# Mutations in a nanobody designed against coenzyme PQQ synthesis protein D

The target was coenzyme PQQ synthesis protein D from Terrisporobacter.

Target sequence: MKIKKEFCMRNICGENTLVPIGETASSFKGIIKVNHIGSFIWNSLESAKNEDEIVSMVMDKYSLDLREARSDVDGFIKYLKNVNII

Starting nanobody, numbered sequentially along the chain: QVQLQESGGGLVQAGGSLRLSCAASGFTSDTYNEGWYRQAPGKEREFVAWIVRFILTAYADSVKGRFTISRDNAKNTVYLQMNSLKPEDTAVYYCARLVTRGDDSRYYWGQGTQVTVSS

Predicted structure:
Amino acid sequence: MKIKKEFCMRNICGENTLVPIGETASSFKGIIKVNHIGSFIWNSLESAKNEDEIVSMVMDKYSLDLREARSDVDGFIKYLKNVNII
Amino acid sequence: QVQLQESGGGLVQAGGSLRLSCAASGFTSDTYNEGWYRQAPGKEREFVAWIVRFILTAYADSVKGRFTISRDNAKNTVYLQMNSLKPEDTAVYYCARLVTRGDDSRYYWGQGTQVTVSS
Repeated sequence: MKIKKEFCMRNICGENTLVPIGETASSFKGIIKVNHIGSFIWNSLESAKNEDEIVSMVMDKYSLDLREARSDVDGFIKYLKNVNII
Repeated sequence: QVQLQESGGGLVQAGGSLRLSCAASGFTSDTYNEGWYRQAPGKEREFVAWIVRFILTAYADSVKGRFTISRDNAKNTVYLQMNSLKPEDTAVYYCARLVTRGDDSRYYWGQGTQVTVSS
């Protein structure tokens, strides 16, 4: 998947925040906070073949079962699509 | 069979606080991709806040730093804590839940709760 808007990841007060940069800083009206699993999903978006591969990687890395990993990945991706980040 | 029920709306003076609740029932999934939207008279429904389990929270720029979304899993209830309320926050607030099954996803909406912020 391709990220359409530029962000950088910053740890602010113990939470990871996707901070809009470049053109995104003027066009994106919101704030997104993620934990370590959310950060991993974010960093996997452009390198993974598809959503299923991201689910498999999340399962392996965090010892989540398929149901948990699918829910996290699907929810994360659906949100990003709804706000036109991907 | 499935239901989202908002509560906690009302009339409050500017600078005040409210906590909205959205109780979910009848859903067969324990996944929780939920959030809040709002609609002021004559305007389109707009995004307020969203939560994906414990991995992501997101807020509209207009409410960041003032509103906090949270969830009580035991009660299957999502909350919106609204602080430092402004007249511009006046709207009907709707909770929403996204249910994904395979490649299909569907939004479910509550009936809405009125929030009115007077100056």

All structures and outcomes were computed rather than measured, with each mutation's effect deduced from how a structure prediction model rated the interface.

## Step 1: L56D and Y107A

In the binder, CDR2 Leu56 lay against target Ile32, Val34, Phe76 and Tyr79, and CDR3 Tyr107 hydrogen-bonded to target Asn82. The double mutant ranked far worse than its parent, the starting design, and was discarded. The binder shifted, Asp56 formed hydrogen bonds with the backbone of target Lys33, and Ala107 held no lasting contact. A charge probably suited the hydrophobic patch poorly, although this step did not separate the mutations.

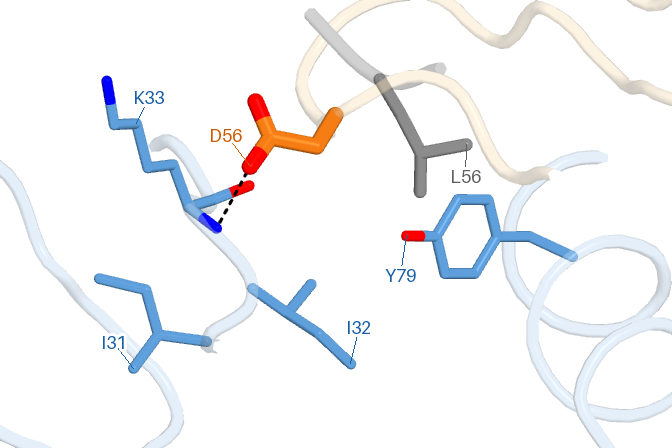
L56D with target Ile31, Ile32, Lys33 and Tyr79 in blue, the old side chain gray and the new orange, with the old binder overlaid on the new pose. In every panel, a dashed line is a polar contact in that particular model; the text counts only contacts that most of the models share.

## Step 2: Y107L

Leucine replaced binder Tyr107, the hydrogen-bond partner of target Asn82. Predicted binding was essentially unchanged, and the parent was retained. Leu107 had no stable target contact, while binder Asn33 settled against target Gly75. The hydrogen bond appeared dispensable.

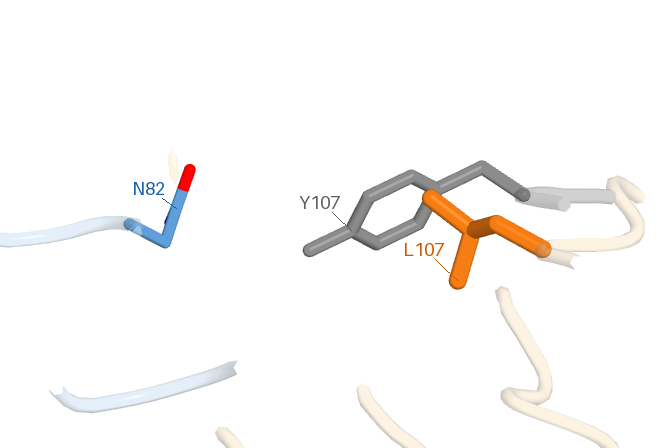
Y107L with target Asn82.

## Step 3: Y59L

CDR2 Tyr59, which packed against target Ile31 and paired with its backbone, became leucine. The variant ranked about level with the parent and was not adopted. Leu59 kept both interactions, suggesting that neither required an aromatic ring.

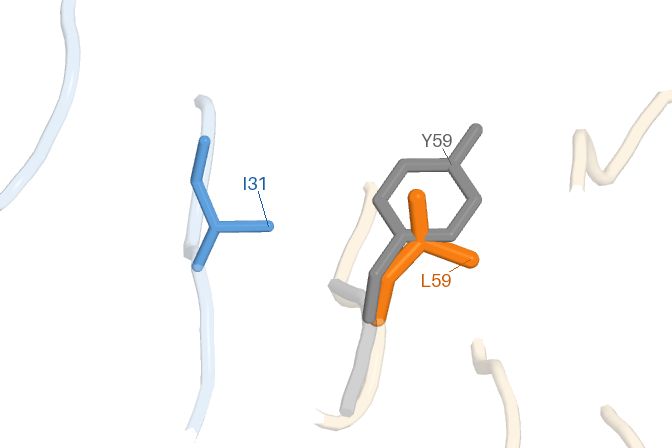
Y59L with target Ile31.

## Step 4: Y107E

Binder Tyr107, still bonded to target Asn82, was changed to glutamate. Predicted affinity was similar, so the parent stayed. Glu107 only grazed Asn82; binder Thr31 gained contact with target Arg67, and binder Phe54 left target Ile37. Position 107 seemed to accept both acidic and hydrophobic side chains.

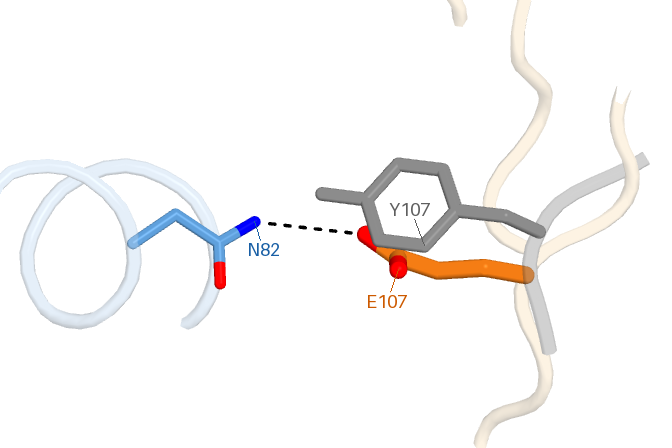
Y107E with target Asn82.

## Step 5: F54D

Aspartate replaced CDR2 Phe54, which rested on target Asn35 and Ile37 and made a backbone hydrogen bond to Asn35. Predicted binding improved, and this variant became the parent. Asp54 kept the hydrogen bond but lost the packing. A small polar residue may suit this spot better, but the contacts did not explain the gain.

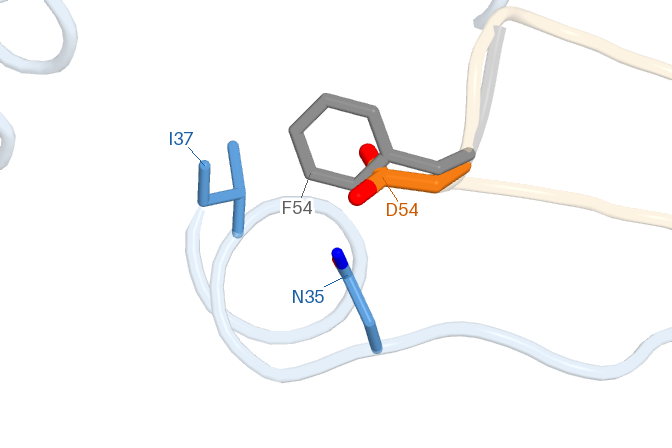
F54D with target Asn35 and Ile37.

## Step 6: L56F

Binder Leu56, seated among target Ile32, Val34, Phe76 and Tyr79, became phenylalanine. The result was inferior by the score and was dropped. Phe56 touched the same residues, so its larger, flat ring probably fitted less well between the target's strand and helix.

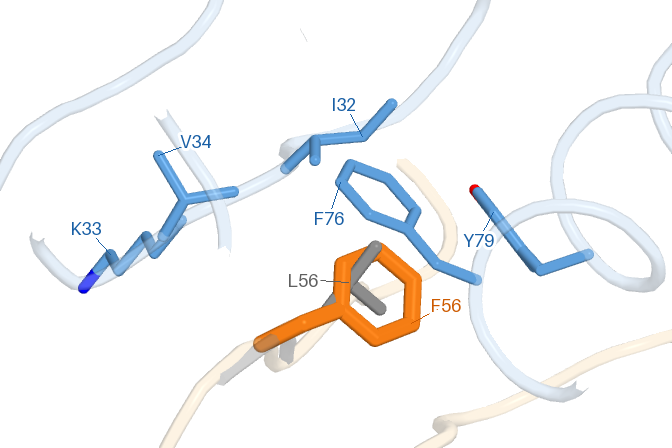
L56F with target Ile32, Lys33, Val34, Phe76 and Tyr79.

## Step 7: I55R and L56Y

CDR2 Ile55 paired with the backbone of target Asn35 and packed against target Asn35, Ile37 and Asp72, while binder Leu56 occupied the hydrophobic patch. With arginine and tyrosine in their places, the design was expected to be a far weaker binder and was rejected. It could not be placed reliably on the target. Added bulk or polarity may have disrupted CDR2 packing, through either mutation or both.

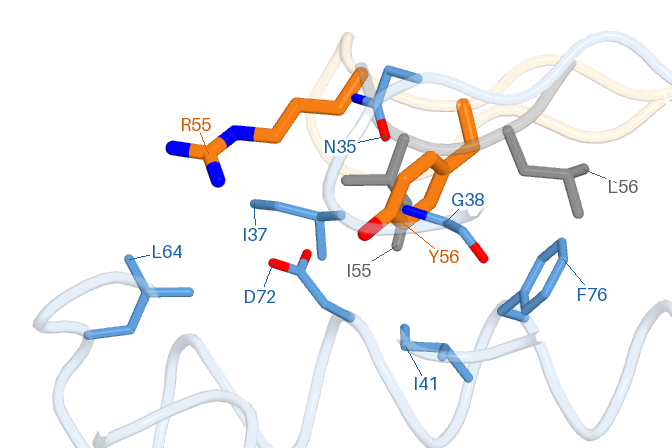
I55R and L56Y with target residues including Asn35, Ile37, Asp72 and Phe76.

## Step 8: N33S

CDR1 Asn33, in marginal contact with target Ser71 and Gly75, was shortened to serine. The variant ranked better and became the parent.

Ser33 made no persistent target contact. Binder Arg53 gained packing against target Ser71 and Asp72, while binder Asp54 came close to the like charge of Asp72. Binder Phe47 and Val52 lost contact with target Tyr79 and Asp72, respectively. The smaller residue may have helped indirectly, by letting CDR2 settle differently along the target helix.

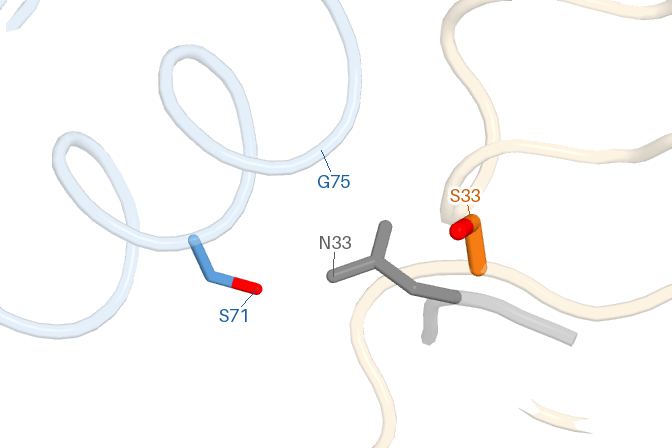
N33S with target Ser71 and Gly75.

## Step 9: L56D

Aspartate again replaced binder Leu56, the partner of target Ile32, Val34, Phe76 and Tyr79, this time as a single mutation. Predicted affinity was far lower, and the parent was kept. No dependable binding pose emerged. The likely cause was the loss of hydrophobic packing, together with the cost of stripping water from a carboxylate in a nonpolar site.

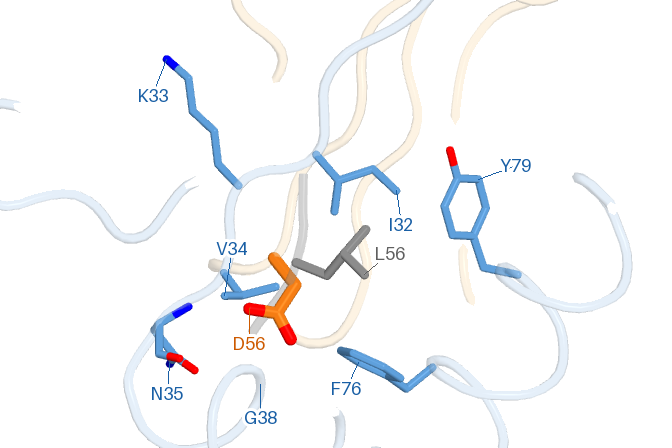
L56D overlaid on the earlier design's pose, with target residues including Ile32, Val34, Phe76 and Tyr79.

## Step 10: L56I and Y59H

Binder Leu56, in the hydrophobic patch, became isoleucine, and binder Tyr59, against target Ile31, became histidine. Predicted binding was reduced, and neither mutation was kept. Ile56 reached target Phe76 and Tyr79 but no longer Ile32 or Val34. His59 retained the backbone bond to Ile31 without the packing. Either loss along the target strand could have accounted for the result.

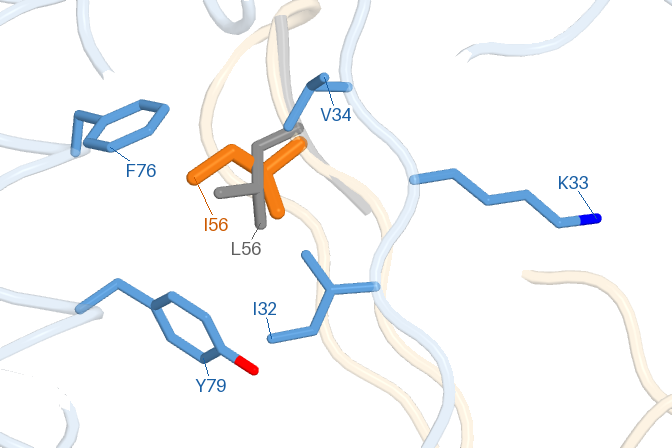
L56I with target Ile32, Lys33, Val34, Phe76 and Tyr79.

## Step 11: L56Y and A58Y

Tyrosines replaced CDR2 Leu56 and Ala58, both of which touched target Ile32 and Tyr79. The variant ranked far worse and was set aside. Its position on the target was too uncertain to assign contacts. Two large rings probably overcrowded the same patch, although their separate effects were unknown.

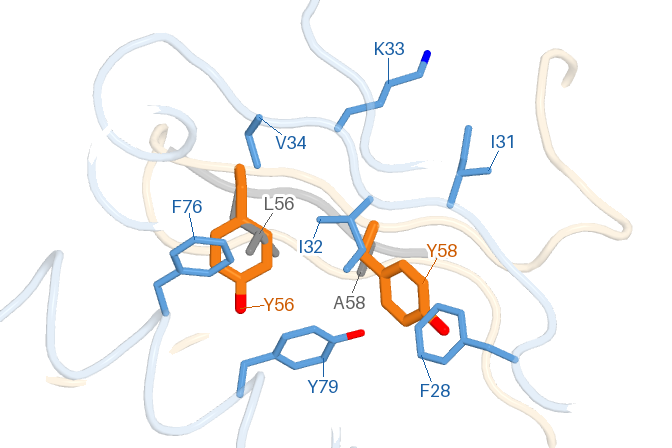
L56Y and A58Y with target residues including Ile32, Val34, Phe76 and Tyr79.

## Step 12: T57Y and Y107M

CDR2 Thr57, paired backbone to backbone with target Lys33, became tyrosine, and binder Tyr107, bonded to target Asn82, became methionine. The pair was superior by the score, and both mutations were carried forward.

Tyr57 preserved the backbone bond, and Met107 merely brushed Asn82. Binder Thr31 gained contact with target Asp74, while binder Tyr59 lost its packing against target Ile31. These changes neither explained the gain nor showed which mutation produced it.

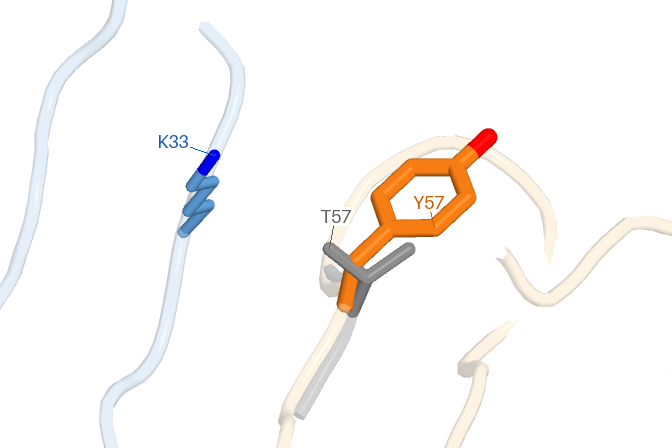
T57Y with target Lys33.

## Step 13: Y57T and S105I

Binder Tyr57, paired with target Lys33, reverted to threonine, and CDR3 Ser105, which had no regular target contact, became isoleucine. Predicted affinity was lower, so the parent remained. Thr57 kept the backbone bond, and Ile105 reached target Asp74. Among wider changes, binder Phe47 replaced binder Val52 against target Tyr79, and binder Arg53 left target Ser71. Either mutation might have caused this apparently poorer seating.

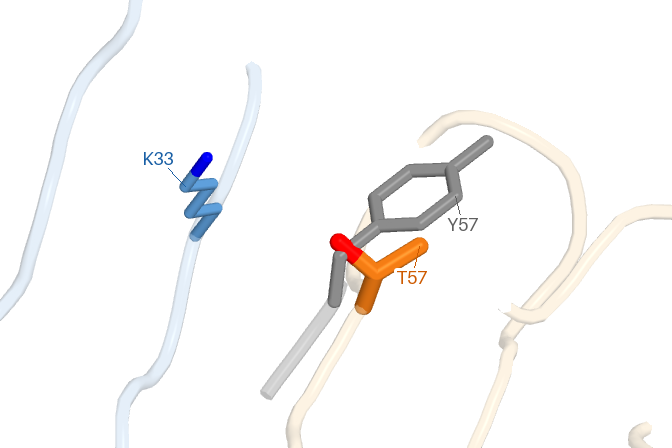
Y57T with target Lys33.

## Step 14: Y57T

Binder Tyr57, the backbone partner of target Lys33, was reverted alone. Predicted binding was greatly reduced, and tyrosine was retained. The backbone bond survived, but binder Thr31, Val52 and Arg53 lost their respective contacts with target Asp74, Tyr79 and Ser71, while binder Phe47 and Ala58 met Tyr79.

Tyr57 therefore mattered in this Met107 background. Since its side chain showed no target contact, it may have acted by influencing how CDR2 sat.

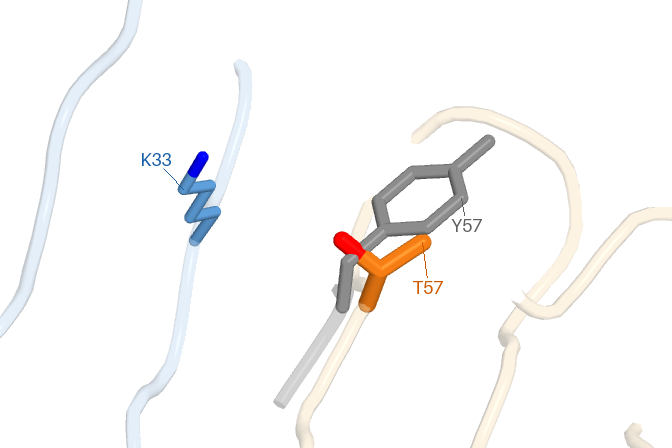
Y57T alone, with target Lys33.

## Step 15: S105I

Isoleucine alone replaced binder Ser105, which lacked a consistent target partner. The ranking was about the same, and the mutation was not adopted. Ile105 lay against target Lys78, apparently to little effect. This pointed to Y57T as the main liability in step 13.

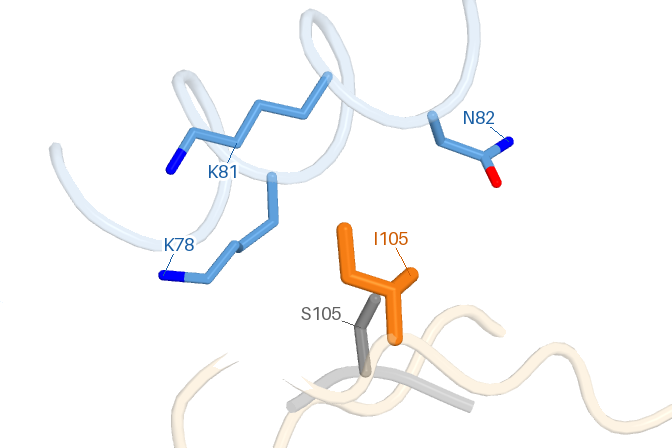
S105I with target Lys78, Lys81 and Asn82.

## Step 16: D103G

CDR3 Asp103, which only skimmed target Lys78, became glycine. The variant was expected to be a much weaker binder and was discarded. Gly103 had no lasting target contact. Binder Thr31, Val52 and Arg53 lost the same contacts as in step 14, and binder Phe47 and Ala58 again met target Tyr79. Glycine may have loosened CDR3 or removed a useful attraction to Lys78; the faint direct contact did not explain so large an effect.

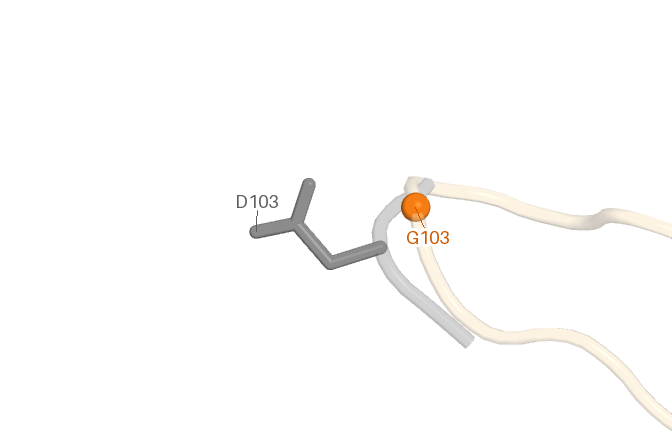
D103G with the old binder overlaid on the new pose and no target residue near enough to draw.

## Final design: N33S, F54D, T57Y and Y107M

The best design came from step 12. It ranked far better than the starting nanobody, and its interface was predicted with confidence.

Final sequence: QVQLQESGGGLVQAGGSLRLSCAASGFTSDTYSEGWYRQAPGKEREFVAWIVRDILYAYADSVKGRFTISRDNAKNTVYLQMNSLKPEDTAVYYCARLVTRGDDSRMYWGQGTQVTVSS

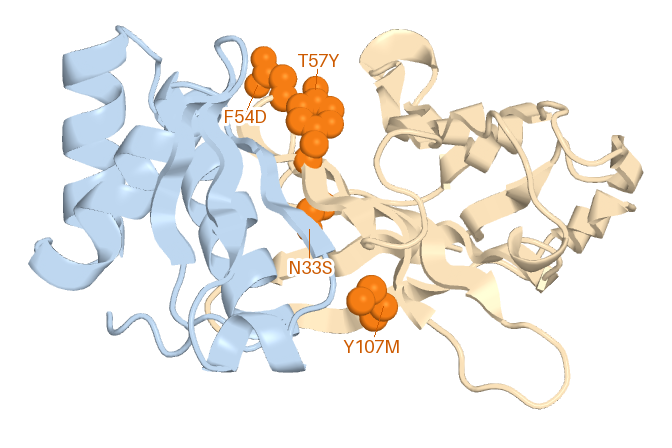
The final complex, with the target pale blue, the binder pale orange and the side chains that differ from the start as orange spheres.

## What the predictions favored

The predictions favored a binder whose CDR2 and adjoining framework ran along the target's strand. The backbones of binder Ile55, Tyr57, Tyr59 and Asp61 paired with target Asn35, Lys33, Ile31 and Lys29, respectively. Leucine was the preferred residue at binder position 56, bridging target Ile32 and Val34 in the strand and Phe76 and Tyr79 in the helix. Along that helix, binder Trp50 and Val52 covered target Tyr79, binder Arg53 formed a salt bridge with target Asp72, and binder Leu98 and Thr100 met target Lys78, although none of these was varied.

Elsewhere in the binder, the predictions preferred serine to asparagine at 33, aspartate to phenylalanine at 54, and tyrosine to threonine at 57, even though these side chains added no direct packing. Position 59 tolerated leucine, 105 isoleucine, and 107 leucine or glutamate.

The changes to avoid were aspartate or phenylalanine at 56, threonine at 57 in the final background, and glycine at 103. Tyrosine and isoleucine at 56 were also disfavored, but were tested only alongside other mutations.